Tuning a nanobody against MOCS2A

The target is MOCS2A from Neoheterodontei, or possibly one domain of it: MGELVKITVLFFAKSRELVGNKSSELEVKSDVRPTDLLQSIISKHNSLQILSGSLLLSINEDYVDINSEEIVSLKSGDTVAVIPPISGG

The starting nanobody, numbered sequentially like the target, is: EVQLQASGGGLVQAGGSLRLSCAASRSIDDLESMGWYRQAPGKQRELVASIWGGDYKIYPDSVKGRFAISRDNAENTVYLQMNSLKPEDTAVYYCNTEDSDDEEFWGQGTQVTVSS

Every structure and binding effect here is a model prediction, and none comes from an experiment.

The first candidate is Glu98Met + Ser100Glu + Asp102Glu, all in CDR3. Glu98 and Ser100 only graze the target's Ile86 and Glu17, respectively, while Asp102 rests on its Lys14, near the like-charged Glu17. The candidate far outperforms the start in silico and becomes the parent. Glu102 now also reaches the target's Ala13 and hydrogen-bonds to its Lys14 backbone, and the binder's Tyr59 gains backbone hydrogen bonds with target Glu61 and Tyr63. Met98 makes light contact and Glu100 nothing steady. Glutamate's extra reach at 102 may help, but the mutations share the credit.

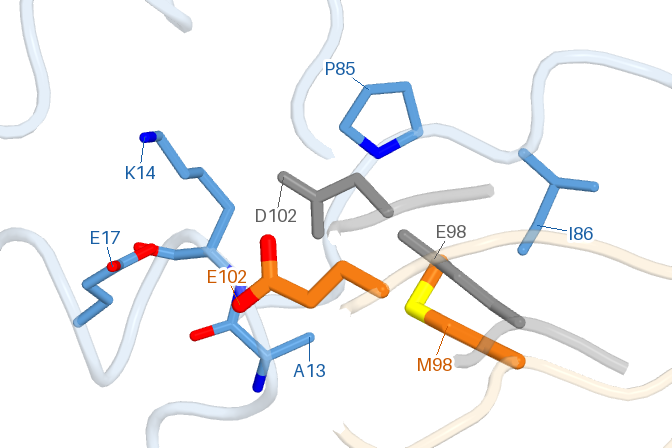
Asp102Glu and Glu98Met near target Ala13, Lys14, Glu17, Pro85 and Ile86, with old side chains gray, new ones orange and target residues blue. Dashes in these pictures mark polar contacts in a single prediction; only those that persist from model to model count as bonds in the text.

Next comes Trp52Tyr + Tyr56Gln + Lys57Leu, in CDR2. Trp52 lies against the target's Phe12, Ile83, Pro84 and Ile86. Tyr56 covers target Leu10, Phe12 and Ala81 and hydrogen-bonds to Ser58 and the Glu61 backbone, while Lys57 brushes that same glutamate. The modelled interaction gets far weaker, with no reliable placement of the binder. Shrinking two aromatic residues over a hydrophobic patch is a plausible cause.

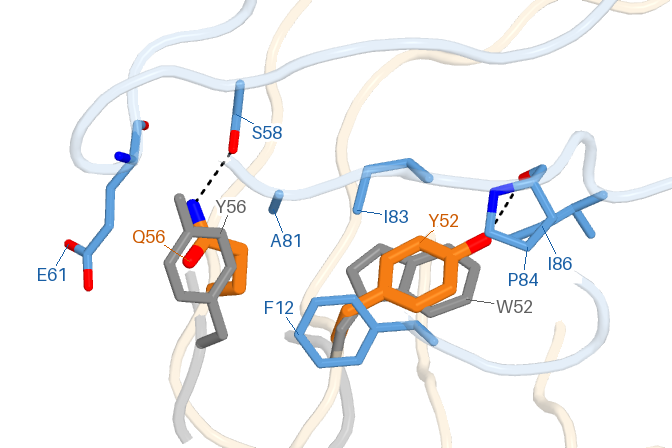
Tyr56Gln and Trp52Tyr beside target Phe12, Ser58, Glu61, Ile83 and Ile86.

Glu104Asn shortens a CDR3 residue that touches the target's Ile86 and hydrogen-bonds to its Ser87. In silico the candidate performs about the same, so the parent stays. Asn104 gives up Ile86 but still bonds to Ser87, suggesting that the charge is dispensable.

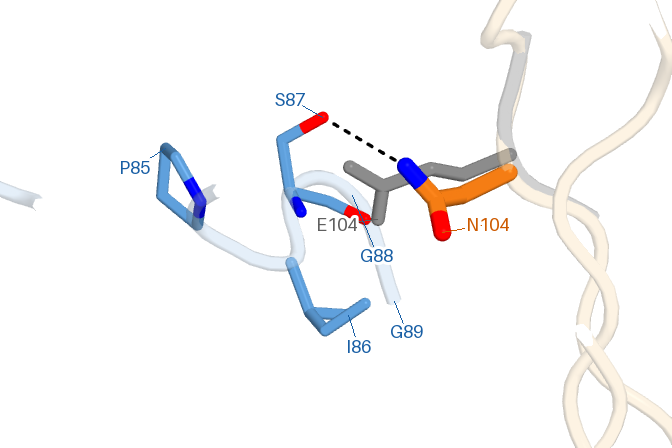
Glu104Asn along the target's tail, from Pro85 to Gly89.

In CDR1, Glu32Leu replaces a residue that hydrogen-bonds to the target's Ala13 backbone and forms a salt bridge with its Arg16. This candidate underperforms in silico. Leucine still rests on Ala13 but can make neither polar interaction, which probably explains the drop.

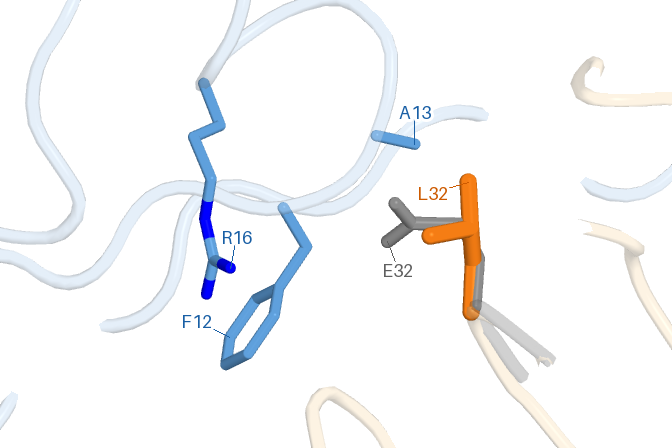
Glu32Leu next to target Phe12, Ala13 and Arg16.

Ile58Val trims a CDR2 side chain nestled against the target's Ser58, Tyr63 and Ile83. The modelled interaction is essentially unchanged, and the parent is kept. Valine loses touch with Ile83 but holds the rest, apparently enough for this pocket.

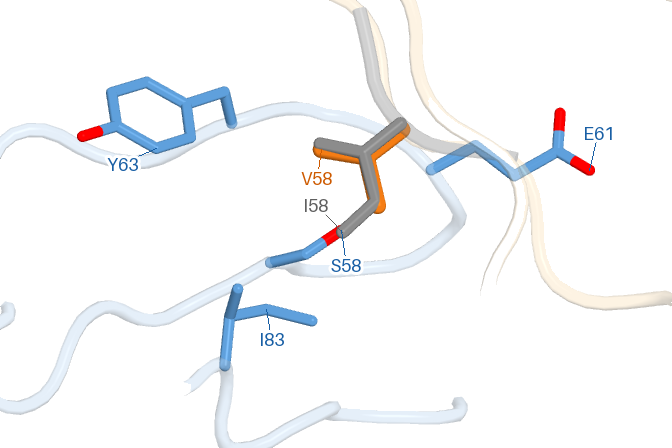
Ile58Val among target Ser58, Glu61, Tyr63 and Ile83.

Tyr56His + Lys57Leu + Ile58Val + Glu104Asn alters the CDR2 stretch facing the target's Leu10, Phe12, Ser58, Glu61 and Tyr63, plus the CDR3 contact with its Ser87. The modelled interaction gets stronger, and all four mutations enter the parent. His56 keeps the hydrogen bond to target Ser58 and bonds to the backbone of Asn60 in place of Glu61. Leu57 settles against target Glu61, Val58 reaches Ile83, and Asn104 holds Ser87. Since the last two mutations were neutral alone, the gain may come from 56 and 57, or from the combination.

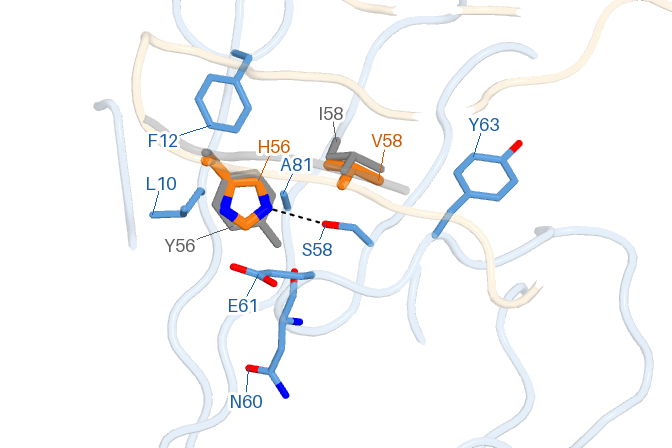
Tyr56His and Ile58Val facing target Leu10, Phe12, Ser58, Asn60, Glu61 and Tyr63.

Ser33Ala removes a hydroxyl from a CDR1 residue that only skims the target's Ile86. The candidate underperforms in silico. Ala33 has no steady target contact, but so small a loss hardly explains the result; the serine may help shape the binder itself.

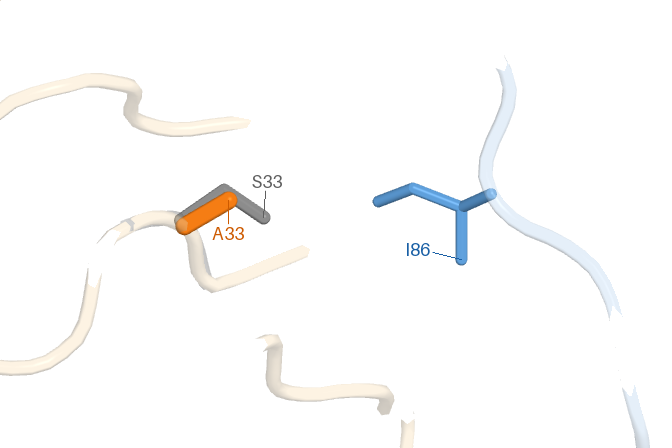
Ser33Ala near target Ile86.

In Gly53Ile + Leu57Tyr + Asn96Asp, the old residues respectively graze the target's Phe12, lean on its Glu61 and graze its Ile86. The modelled interaction weakens sharply. Ile53 now presses on Phe12, Tyr57 makes a backbone hydrogen bond to Glu61, and Asp96 stays marginal. However, the binder's His56 loses its bond to target Asn60, so the added bulk may be distorting CDR2.

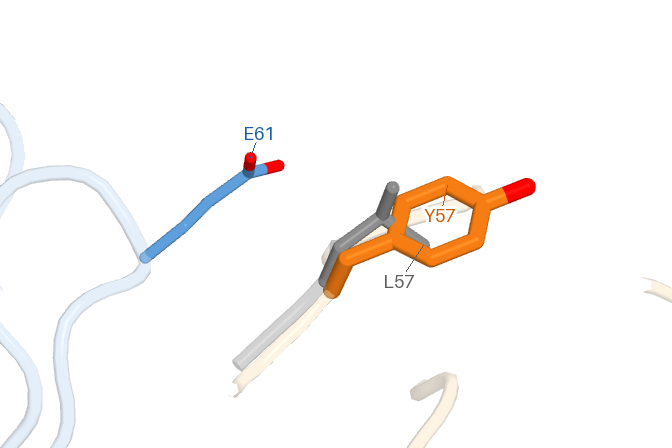
Leu57Tyr beside target Glu61.

Ser33Asn + Gly53Ala + Leu57Gly + Glu102Ile spans all three CDRs. Ser33 and Gly53 lightly touch the target's Ile86 and Phe12, Leu57 lies on its Glu61, and Glu102 bonds to its Lys14 backbone. The candidate underperforms by a wide margin in silico, and no trustworthy complex emerges. Isoleucine cannot offer that side-chain hydrogen bond and glycine has nothing to pack with, though any of the four could be responsible.

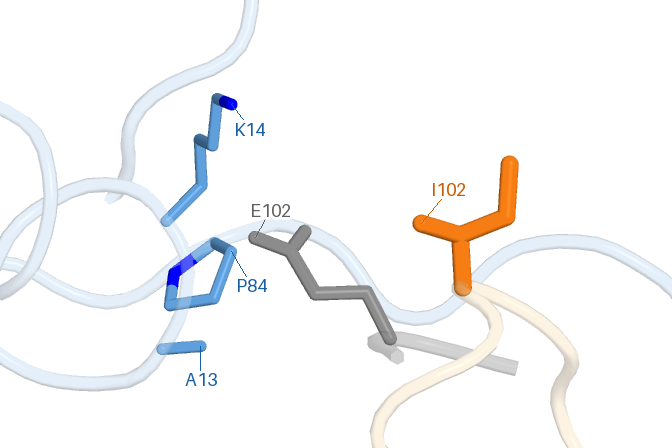
Glu102Ile laid onto the parent's pose, near target Ala13, Lys14 and Pro84.

Glu32Thr + His56Phe + Leu57Trp replaces the binder's partners for target Arg16, for Ser58 and Asn60, and for Glu61, respectively. Here the modelled interaction is far weaker, and the binding position is uncertain. Threonine lacks the charge for a salt bridge and phenylalanine's ring lacks histidine's hydrogen-bonding nitrogens, so two polar anchors probably go together.

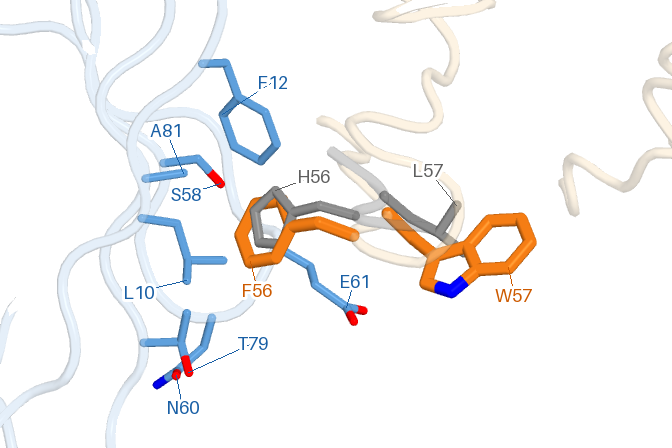
His56Phe and Leu57Trp with target Leu10, Phe12, Ser58, Asn60 and Glu61.

His56Gln changes only the ring that sits on the target's Leu10, Phe12 and Ala81 and bonds to its Ser58 and Asn60. In silico, it underperforms heavily. Gln56 keeps the packing but loses the hydrogen bonds. Glutamine is polar too, so the site seems to need a polar group held in place by a rigid ring, as in histidine or tyrosine.

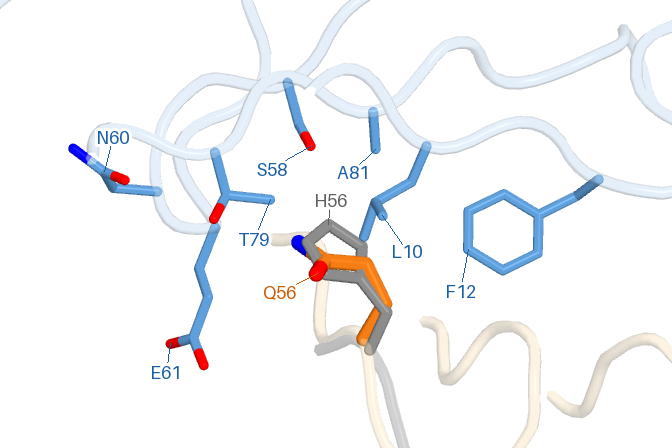
His56Gln amid target Leu10, Phe12, Ser58, Asn60 and Ala81.

Glu32Trp + His56Glu + Met98Trp + Glu102Ile swaps out the residues that bond to the target's Arg16, Ser58 and Lys14, along with Met98, which brushes its Ala13 and Pro84 to Ile86. The modelled interaction becomes much weaker, leaving no dependable pose. Likely contributors include the lost salt bridge at 32 and a charge placed against the hydrophobic patch at 56.

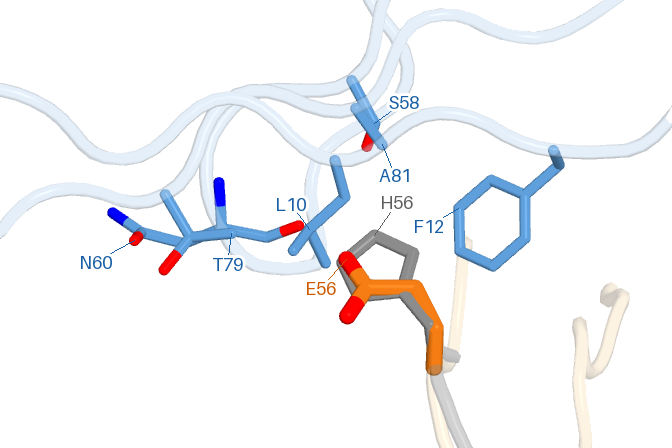
His56Glu laid onto the parent's pose, near target Leu10, Phe12, Ser58 and Asn60.

Asn104Ser shortens the residue hydrogen-bonded to the target's Ser87 backbone. The candidate is about level with the parent in silico and is not adopted. Ser104 only skims target Ile86 and Ser87, which suggests that this bond contributes little.

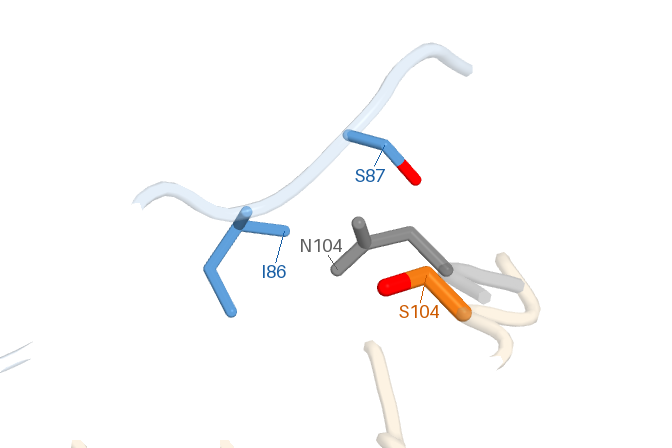
Asn104Ser beside target Ile86 and Ser87.

Ile28Leu changes a CDR1 residue with no steady target contact. It outperforms the parent in silico and is carried forward. Leu28 also stays clear of the target, but the binder's Glu102 gains contact with target Pro84, while His56 loses Phe12. The effect is presumably indirect, and the contacts do not establish its cause.

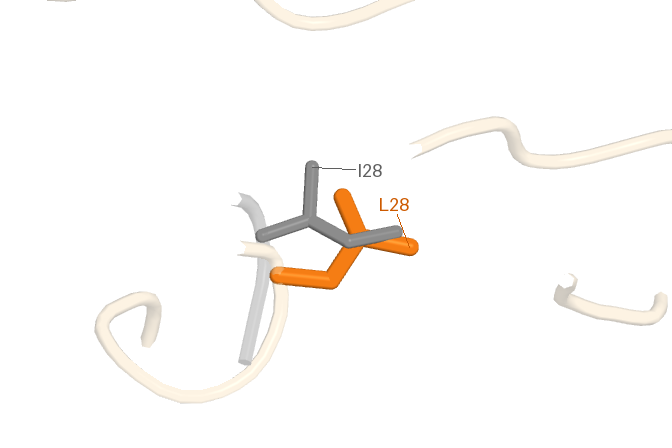
Ile28Leu, with no target residue close enough to draw.

Leu31Phe enlarges another CDR1 residue that has no lasting contact with the target. The modelled interaction strengthens, making this the new parent. Phe31 stays off the interface, yet the binder's Met98 now packs against target Ile86 and Glu100 forms a salt bridge with target Arg16. The larger ring may help position CDR3 from within the binder.

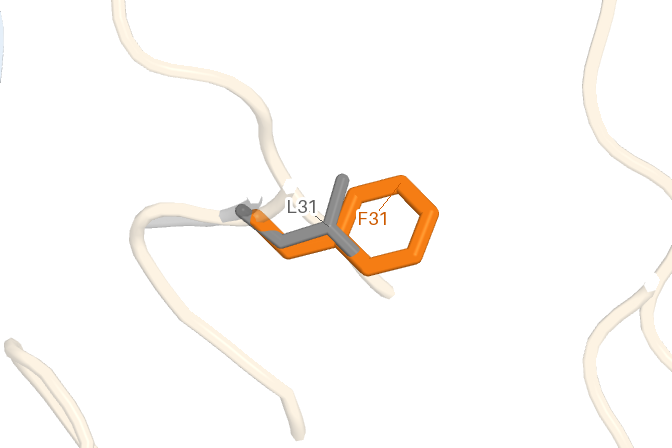
Leu31Phe, with no target residue within drawing range.

Glu32Ala + Leu57Trp + Tyr59Phe + Glu100Thr replaces both glutamates paired with the target's Arg16, the leucine on its Glu61, and the tyrosine whose backbone bonds to its Glu61 and Tyr63. The candidate greatly underperforms in silico. Trp57 and Phe59 preserve their predecessors' contacts, whereas Ala32 and Thr100 merely graze the target. Leaving Arg16 without an acidic partner is the likeliest cause.

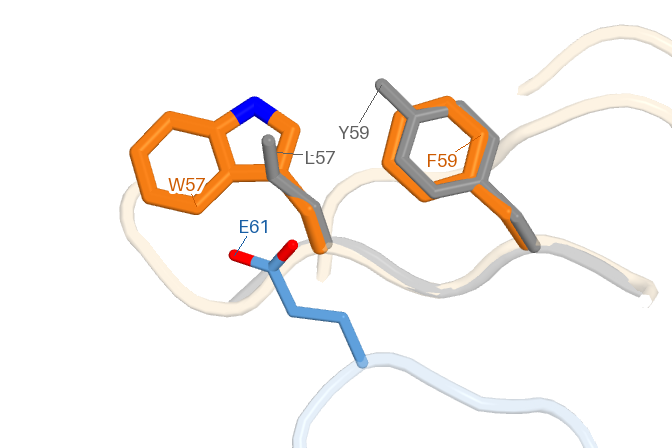
Tyr59Phe and Leu57Trp near target Glu61.

Leu57Phe + Tyr59Ile + Asn96Phe + Asn104Leu puts new hydrophobic side chains at two sites: Leu57 and Tyr59 meet the target's Glu61 and Tyr63 region, while Asn96 grazes its Ile86 and Asn104 bonds to its Ser87. The modelled interaction gets much weaker. Phe96 and Leu104 both pack against Ile86, but hydrogen bonds to target Asn60, Tyr63, Ser87 and Gly88 disappear, and the binder's Val58 leaves target Ile83. The new packing seems to come at the expense of the wider fit.

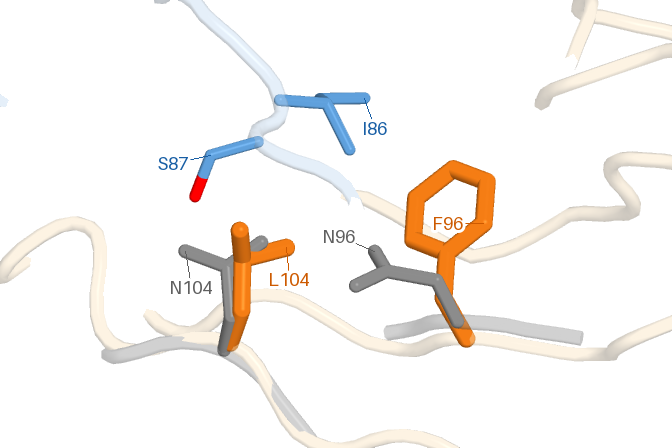
Asn104Leu and Asn96Phe beside target Ile86 and Ser87.

In Leu57Gly + Asn96Asp + Met98Phe, the original leucine rests on the target's Glu61, the asparagine brushes its Ile86, and the methionine lies against its Pro84 and Ile86. This candidate underperforms severely in silico, with no convincing docked arrangement. A looser CDR2, a charge near Ile86 or a stiff ring replacing flexible methionine could each contribute.

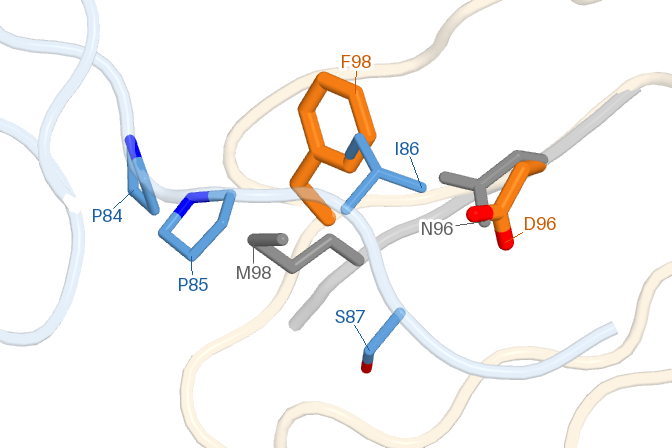
Met98Phe and Asn96Asp laid onto the parent's pose, near target Pro84 to Ser87.

Glu32Arg reverses the charge of the residue that touches the target's Phe12, bonds to its Ala13 backbone and pairs with its Arg16. The modelled interaction is much weaker. Arg32 finds a salt bridge with target Glu17, but the original polar contacts vanish, His56 loses its bond to target Asn60, and Met98 comes away from target Pro84 and Ile86. As with leucine, giving up the acid appears costly, and a new salt bridge does not compensate.

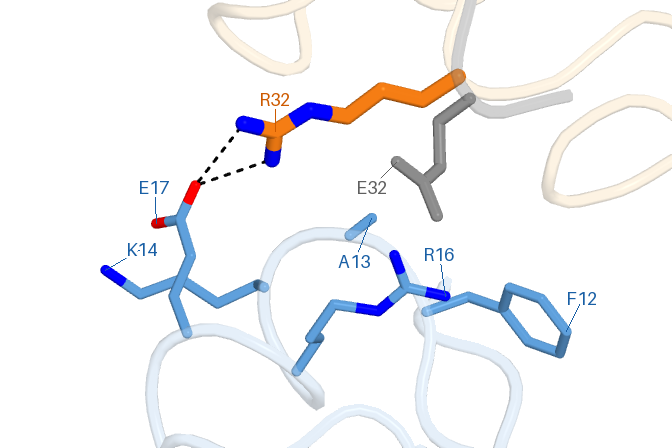
Glu32Arg near target Phe12, Ala13, Lys14, Arg16 and Glu17.

The best design is the Leu31Phe candidate, which far outperforms the start in silico and has a confidently predicted interface. It carries Ile28Leu + Leu31Phe + Tyr56His + Lys57Leu + Ile58Val + Glu98Met + Ser100Glu + Asp102Glu + Glu104Asn: EVQLQASGGGLVQAGGSLRLSCAASRSLDDFESMGWYRQAPGKQRELVASIWGGDHLVYPDSVKGRFAISRDNAENTVYLQMNSLKPEDTAVYYCNTMDEDEENFWGQGTQVTVSS

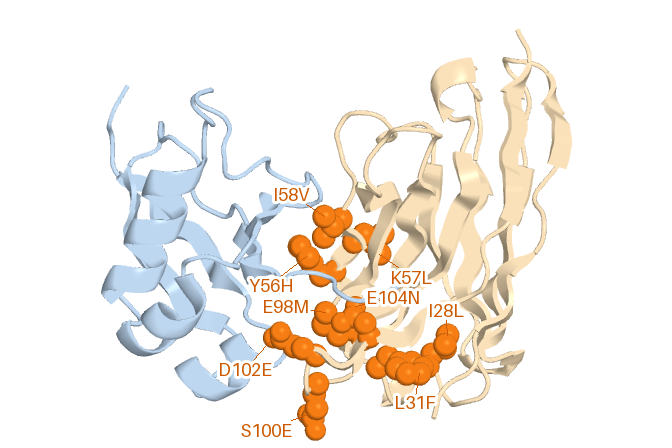
The final complex, with the target pale blue, the binder pale orange and side chains that differ from the start as orange spheres.

The predictions favor a binder that covers MOCS2A's hydrophobic surface and secures its edges with well-placed polar groups. Trp52 spans the target's Phe12, Ile83, Pro84 and Ile86, supported by Tyr37, Met98 and Trp106 around Ile86, though none of these was changed alone. Binder position 56 favors a hydrogen-bonding ring, histidine or tyrosine, directed at the target's Ser58. Next to it, Leu57 rests on target Glu61, position 58 accepts valine or isoleucine, and the backbone at 59 pairs with target Glu61 and Tyr63.

At the target's Ala13, Lys14 and Arg16, the predictions favor acidic partners: Glu32 most clearly, joined by Glu100 and Glu102. Position 104 tolerates glutamate, asparagine or serine. Behind the interface, Leu28 and Phe31 are preferred, as is the barely contacting Ser33. The changes to avoid are a hydrophobic or positive residue at 32, glutamine at 56, and bundles of mutations that add bulk while sacrificing hydrogen bonds and salt bridges.